Recognition of ribosomal protein bL21 by a nanobody

The starting design was a nanobody of 119 residues that lay with its CDR3 loop along an exposed strand of the target, the large ribosomal subunit protein bL21 from Gammaproteobacteria. All structures and binding effects described here were predicted by computation, and none was measured. Residues are numbered sequentially along each chain, without an antibody numbering scheme.

Target sequence: MFAVFESGGKQHRVCEGDVVQLERLPADPGDEVVFDRVSLIASGDDVQVGTPYLDGGAVTGEVVEQGRARKIRVIKFKRRKNYMRTKGHRQHFTTVRITGISAA

Starting nanobody sequence: QVQLQESGGGLVQAGGSLRLSCAASGSTDGIDVTGWYRQAPGKLRELVAAIESSGGINYADSVKGRFTISRDNAKNTVYLQMNSLKAEDTAVYYCNAIEIYESFEIHYWGQGTQVTVSS

This is the structural model for those sequences.
């Protein structure tokens, strides 16, 4: 069984047990998140397709990591004196383990 | 961000009463729904009662008229008054809090408290 759901304006195809990186969510590691914008659930030959989303479809996950790309320190080191450097290197992401897929 | 602590579970005779408490701490301002779920051995976790921040209340059909959910905002605590308890109410009861966003929900869970109803 797999599902396609939308998070952060992107679609993600997942199975239970998958670990995925998503656009940042306002959640901490250990929190449970439930995604209700599910566009497809497939189990063997049975495929349910939303228009655009399946009513009652849900993908459940547990937040594993909340973060951004590793801090880049060269300009930060310069910025501590004049400490500044940044940006372009940062991606905001939340890592989630998929724990369940539900069709209404 | 949100921590939930249940209390009030235990062993009780059929026909008896218990009151469960769920104290919320941390960043509680964003909670939209707080409620109680239960899970008996070998069964799926099921909703028992929920209270919305707006005041809306929902009960499972199996507990209507016997259980009452209420909230004390000053204490960030939600209560479940369980009356006329039956053997089938035996389960681990979990407090749940939900933050609702446009395309997802964040769920917080307590550790659970055992309720055992003896006949």
């Amino acid at each position: 069984m797999f599902a396609v759901f939308e998070s952060g304006g992107k679609q993600h195809r997942v199975c239970e047990g998958d670990v995925v990186q998503l656009e940042r969510l306002p959640a901490d590691p250990g929190d449970e998140v439930v995604f209700d914008r599910v566009s497809l659930i497939a189990s063997g030959d049975d495929v349910q397709v939303g228009t655009p989303y399946l009513d009652g479809g849900a993908v459940t996950g547990e937040v594993v990591e909340q973060g951004r790309a590793r801090k880049i320190r060269v300009i930060k080191f310069k910025r501590r004196k004049n400490y500044m450097r940044t940006k372009g290197h940062r991606q905001h992401f939340t890592t989630v383990r998929i724990t369940g897929i539900s069709a209404a | 961000q949100v921590q939930l602590q249940e209390s009030g579970g235990g062993l009780v005779q059929a026909g008896g009463s218990l009151r469960l408490s769920c104290a919320a701490s941390g960043s509680t301002d964003g909670i939209d729904v707080t409620g109680w779920y239960r899970q008996a051995p070998g069964k799926l976790r099921e909703l028992v009662a929920a209270i919305e921040s707006s005041g809306g209340i929902n009960y499972a059909d199996s507990v209507k008229g016997r259980f009452t959910i209420s909230r004390d905002n000053a204490k960030n605590t939600v209560y479940l008054q369980m009356n006329s308890l039956k053997a089938e109410d035996t389960a681990v009861y979990y407090c749940n809090a939900i933050e609702i966003y446009e395309s997802f929900e964040i769920h917080y869970w307590g550790q659970g408290t055992q309720v055992t109803v003896s006949s």

Binder residues E105 and H107 formed backbone hydrogen bonds with target V34 and E32, much as neighboring strands pair in a sheet. Binder F104 rested against target L25, P26 and F35, while I106 met P26, A27 and D31. Binder Y101 touched target P26, Y108 touched D31, and E102 and S103 lay against R37, with E102 forming a salt bridge. From the framework, Q1 and W109 made hydrogen bonds to target D28 and E32, respectively.

The first variant, Y108→E in CDR3, had lower predicted affinity than the starting design. The tyrosine had lain against target D31, and the variant could not be placed reliably. Putting a carboxylate beside that aspartate probably exchanged useful packing for repulsion.

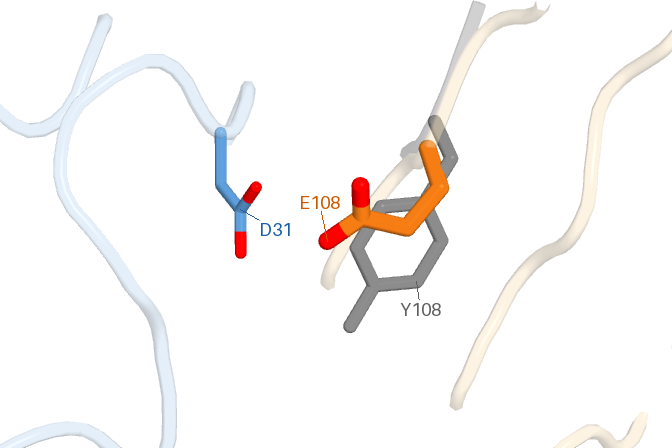
Y108→E beside target D31, with the old side chain in gray, the new one in orange and target residues in blue. Here and below, any dashes link polar atoms that lie close in one sampled model; the discussion ignores those that don't recur across predictions.

With Y101→G, predicted affinity fell. Binder Y101 had rested on target P26, a common pairing of an aromatic ring with proline. Glycine had no side chain to supply that contact, and no dependable binding arrangement emerged.

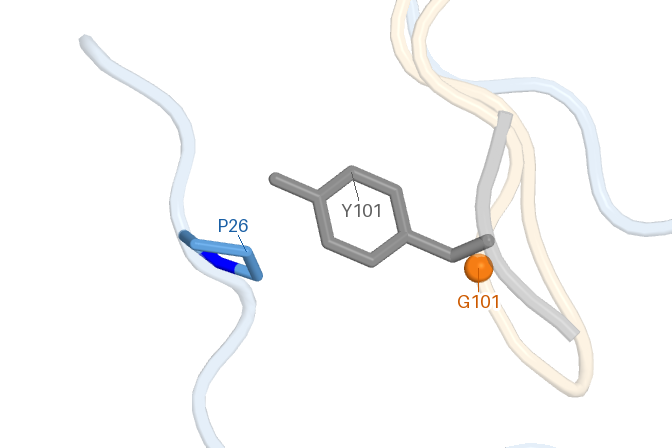
Y101→G near target P26.

The predicted effect of Y101→M was negative, and the binder's position was uncertain. Methionine offered a nonpolar surface, but its flexible chain may have been a poor substitute for a flat ring against target P26.

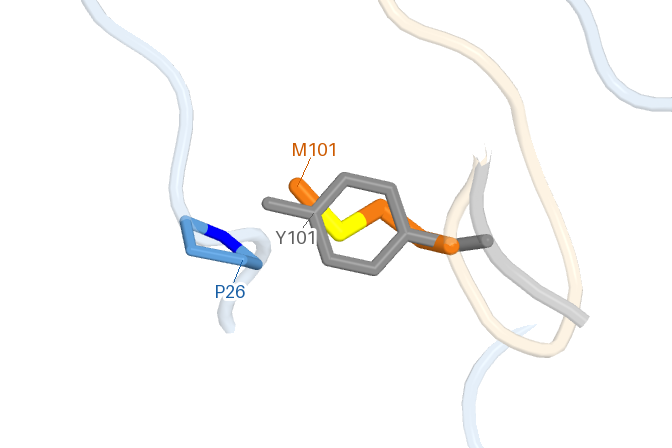
Y101→M with target P26.

S103→D left predicted affinity about the same, so serine was retained. Aspartate kept the packing against target R37, added a salt bridge to it and formed a hydrogen bond to the backbone of target G8. The cost of stripping water from the charged group may have offset these gains.

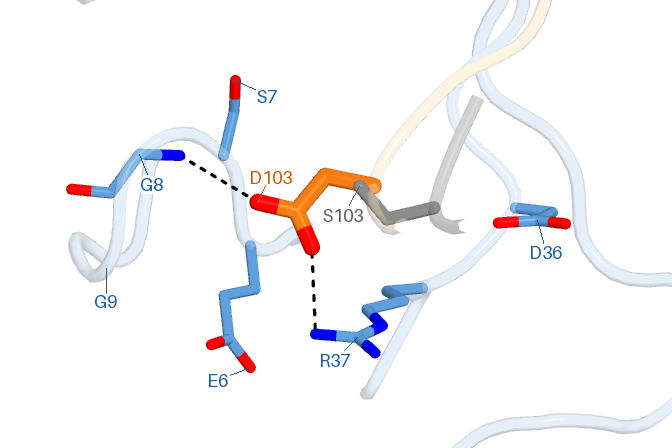
S103→D among target E6, G8, D36 and R37.

Predicted affinity was lower for S103→R, which gave no well-defined complex. Where serine had touched target R37, arginine would have brought both bulk and a like charge, either of which could have interfered.

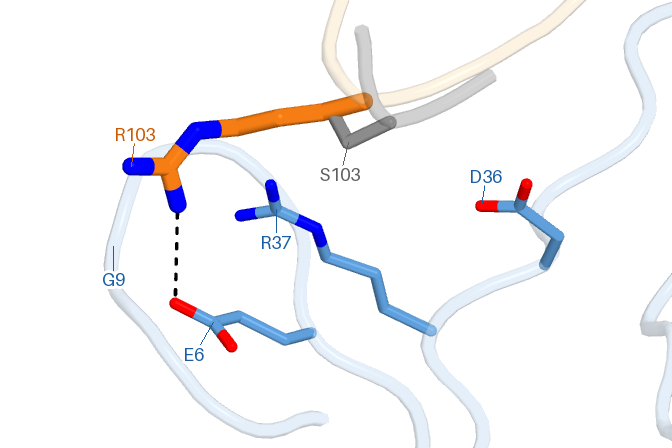
S103→R near target E6, D36 and R37.

Y101→W lowered predicted affinity. Tryptophan preserved aromatic character at the position facing target P26, yet the modelled placement was unreliable. Its larger ring system may not have suited the space that tyrosine occupied.

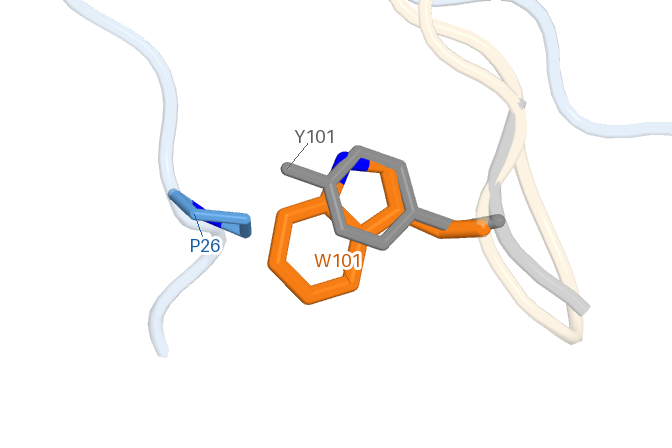
Y101→W alongside target P26.

For Y101→D, the predicted effect was negative, without a trustworthy model of the complex. A short, charged side chain offered little to the nonpolar ring of target P26. Together, the variants at this position suggested a need for tyrosine's particular size and shape.

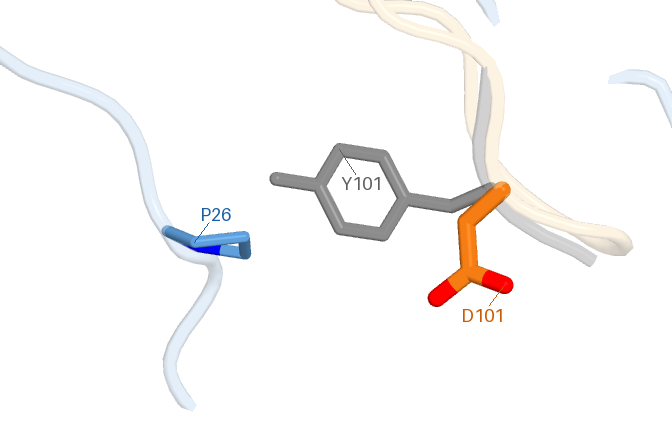
Y101→D near target P26, with the variant laid onto the earlier design's pose.

Predicted affinity rose with E102→P, and this variant became the best design so far. Glutamate had packed against target R37 and formed a salt bridge with it, whereas proline only grazed D36 and R37. The contacts did not explain the gain. Proline restricts backbone rotation and may have held CDR3 in a shape suited to the target.

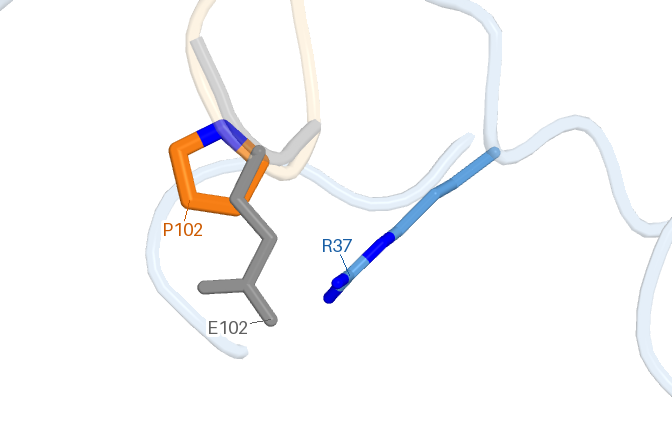
E102→P next to target R37.

On that new background, F104→W sharply reduced predicted affinity. Phenylalanine had fitted against target L25, P26, V33 and F35, while the tryptophan variant had no convincing placement. This hydrophobic patch probably lacked room for the larger side chain.

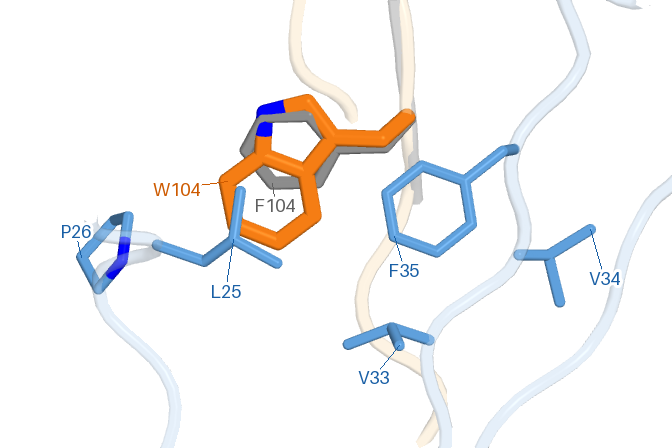
F104→W at target L25, P26, V33 and F35.

P102→S had lower predicted affinity than the best design so far, and its position on the target was unresolved. Since proline had made only glancing contact with target D36 and R37, the result fitted the idea that its value lay in constraining the loop.

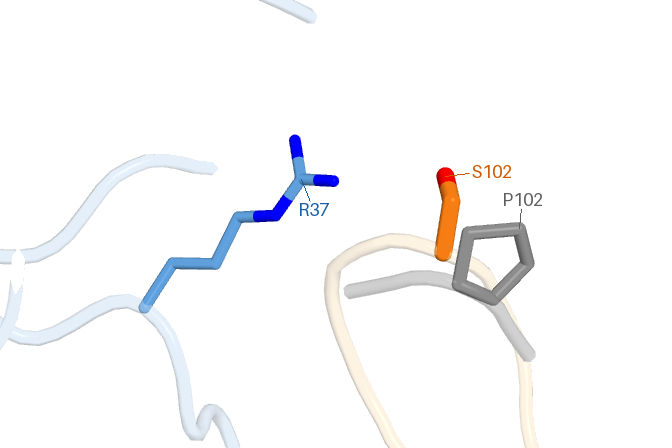
P102→S beside target R37.

The replacement I106→K had a negative predicted effect. Isoleucine had packed against target P26 and A27, and with lysine no reliable arrangement was found. Although acidic target residues lay nearby, a charged, flexible side chain apparently served this nonpolar contact less well.

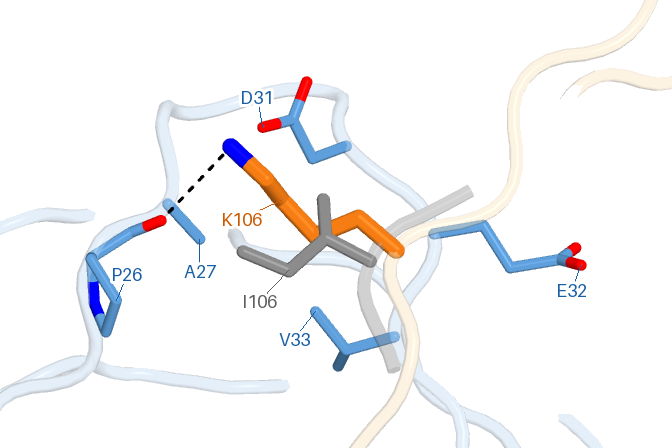
I106→K near target P26, A27, D31 and V33.

With F104→V, predicted affinity was higher, and the replacement joined P102 in the best design so far. Valine kept the contacts with target V33 and F35 but gave up L25 and P26. Elsewhere, binder P102 gained a backbone hydrogen bond to target R37, and I106 lost contact with P26. A compact, branched side chain that favors extended backbone may have let CDR3 settle better along the target strand.

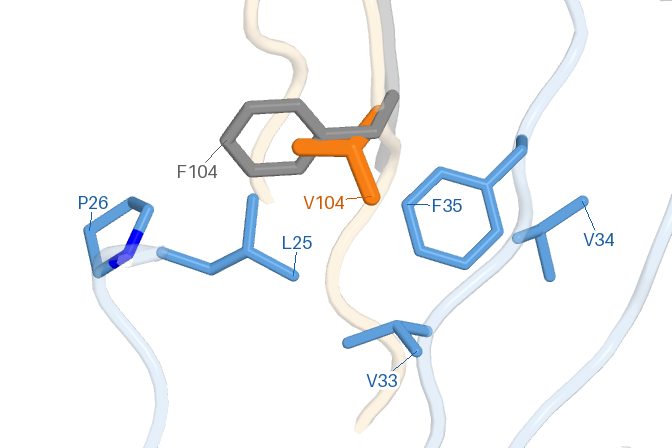
F104→V against target V33 and F35, with L25 and P26 nearby.

Predicted affinity fell steeply with I106→P, and the complex could not be modelled with confidence. Isoleucine had by then been resting on target A27, D31 and V33. Proline would have shortened that reach and probably distorted the backbone between binder E105 and H107, the residues paired with the target strand.

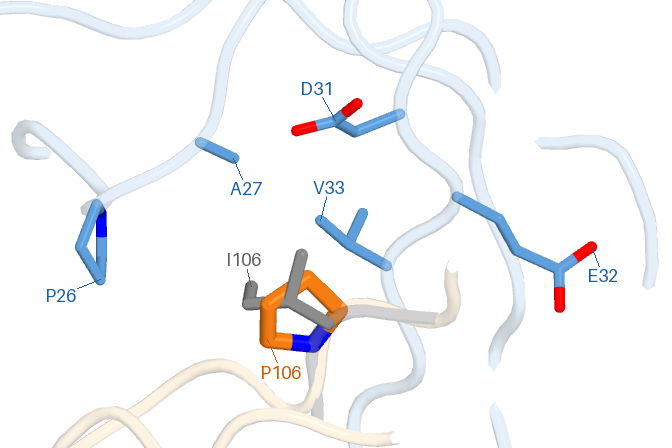
I106→P near target A27, D31 and V33, with the variant superimposed on the earlier design's pose.

S103→M gave lower predicted affinity. Methionine kept serine's contact with target R37 and extended to E6 and S7. The added contact brought no benefit, perhaps because a long nonpolar chain was poorly matched to these tight, polar surroundings.

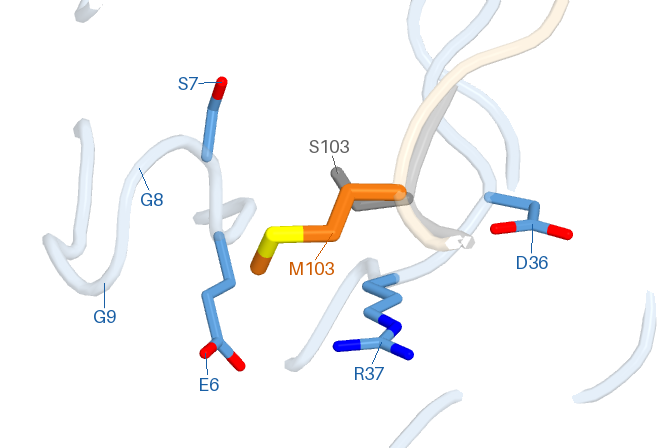
S103→M among target E6, S7 and R37.

S103→G raised predicted affinity by a large margin and was carried forward with P102 and V104. The packing against target R37 gave way to a hydrogen bond between the backbones of binder G103 and target D36. Binder Q1 also gained a hydrogen bond to target D28, while P102 lost its bond to R37. Removing the side chain probably allowed the closeness or backbone angles needed to extend the strand pairing, which aspartate, arginine and methionine would not have offered.

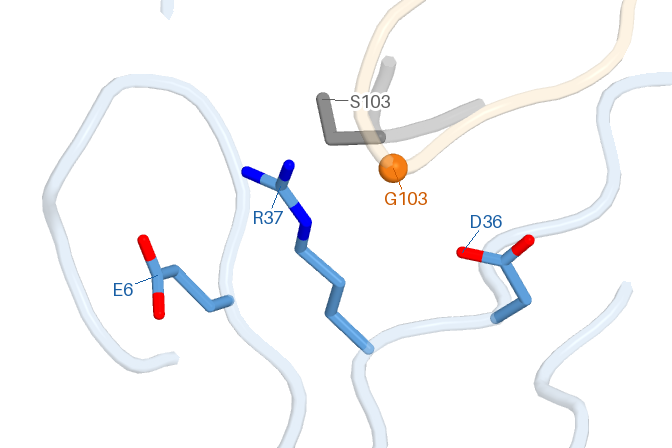
S103→G near target E6, D36 and R37.

The predicted effect of E105→F was negative. Glutamate had sat close to the like charge of target D36. Phenylalanine removed that pairing, packed against D36 and kept the backbone hydrogen bond to V34. However, binder Q1 lost its hydrogen bond to target D28 and I106 lost contact with D31, suggesting a shift in how the nanobody sat.

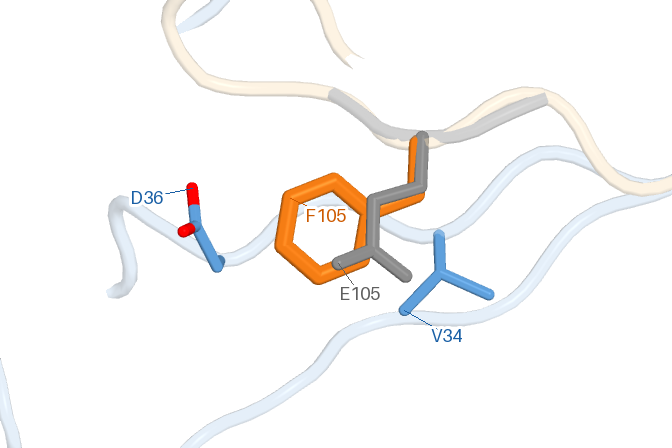
E105→F beside target V34 and D36.

Predicted affinity also fell with E105→L. Leucine preserved the backbone bond to target V34 and removed the charge near D36, but binder I106 again lost contact with target D31. That shared loss may have mattered, although the local contacts did not show why glutamate outperformed both hydrophobic replacements.

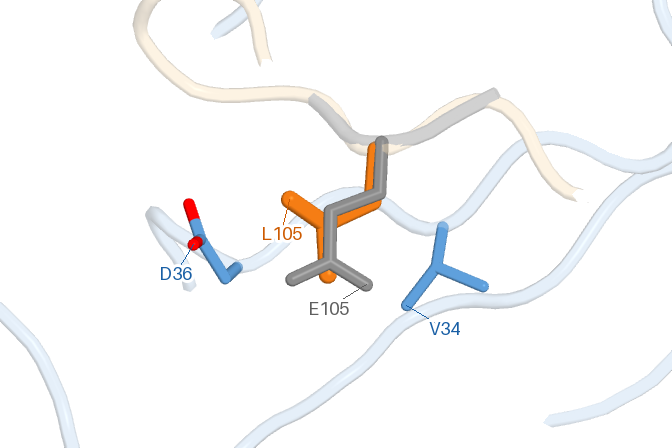
E105→L with target V34 and D36.

The best design overall carried E102→P + S103→G + F104→V. Its predicted affinity was far higher than that of the starting design, and its interface was modelled with moderate confidence.

Final nanobody sequence: QVQLQESGGGLVQAGGSLRLSCAASGSTDGIDVTGWYRQAPGKLRELVAAIESSGGINYADSVKGRFTISRDNAKNTVYLQMNSLKAEDTAVYYCNAIEIYPGVEIHYWGQGTQVTVSS

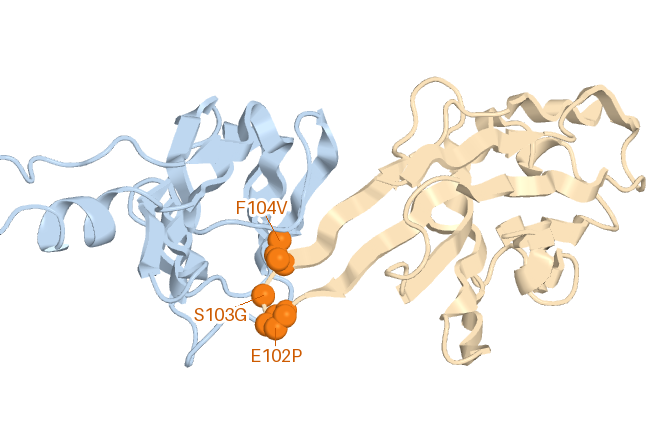
The whole final complex, with the target in pale blue, the binder in pale orange and side chains that differ from the start as orange spheres.

For this target, the predictions favored a CDR3 that paired along the exposed strand, with the backbones of binder G103, E105 and H107 bonded to target D36, V34 and E32. They favored proline at binder position 102, apparently for its rigidity, and no side chain at 103. Packing was best served by a compact valine at 104 against target V33 and F35, isoleucine at 106 against A27, D31 and V33, and tyrosines at 101 and 108 against P26 and D31. Glutamate remained preferred at 105 despite the neighboring target D36.

The predictions argued against long side chains at binder position 103, tryptophan at 104, hydrophobic replacements at 105, lysine or proline at 106, an acid at 108, and every tested substitute for Y101. A salt bridge to target R37 was dispensable. Backbone fit and suitably sized side chains appeared to count for more than added charge pairs or bulk.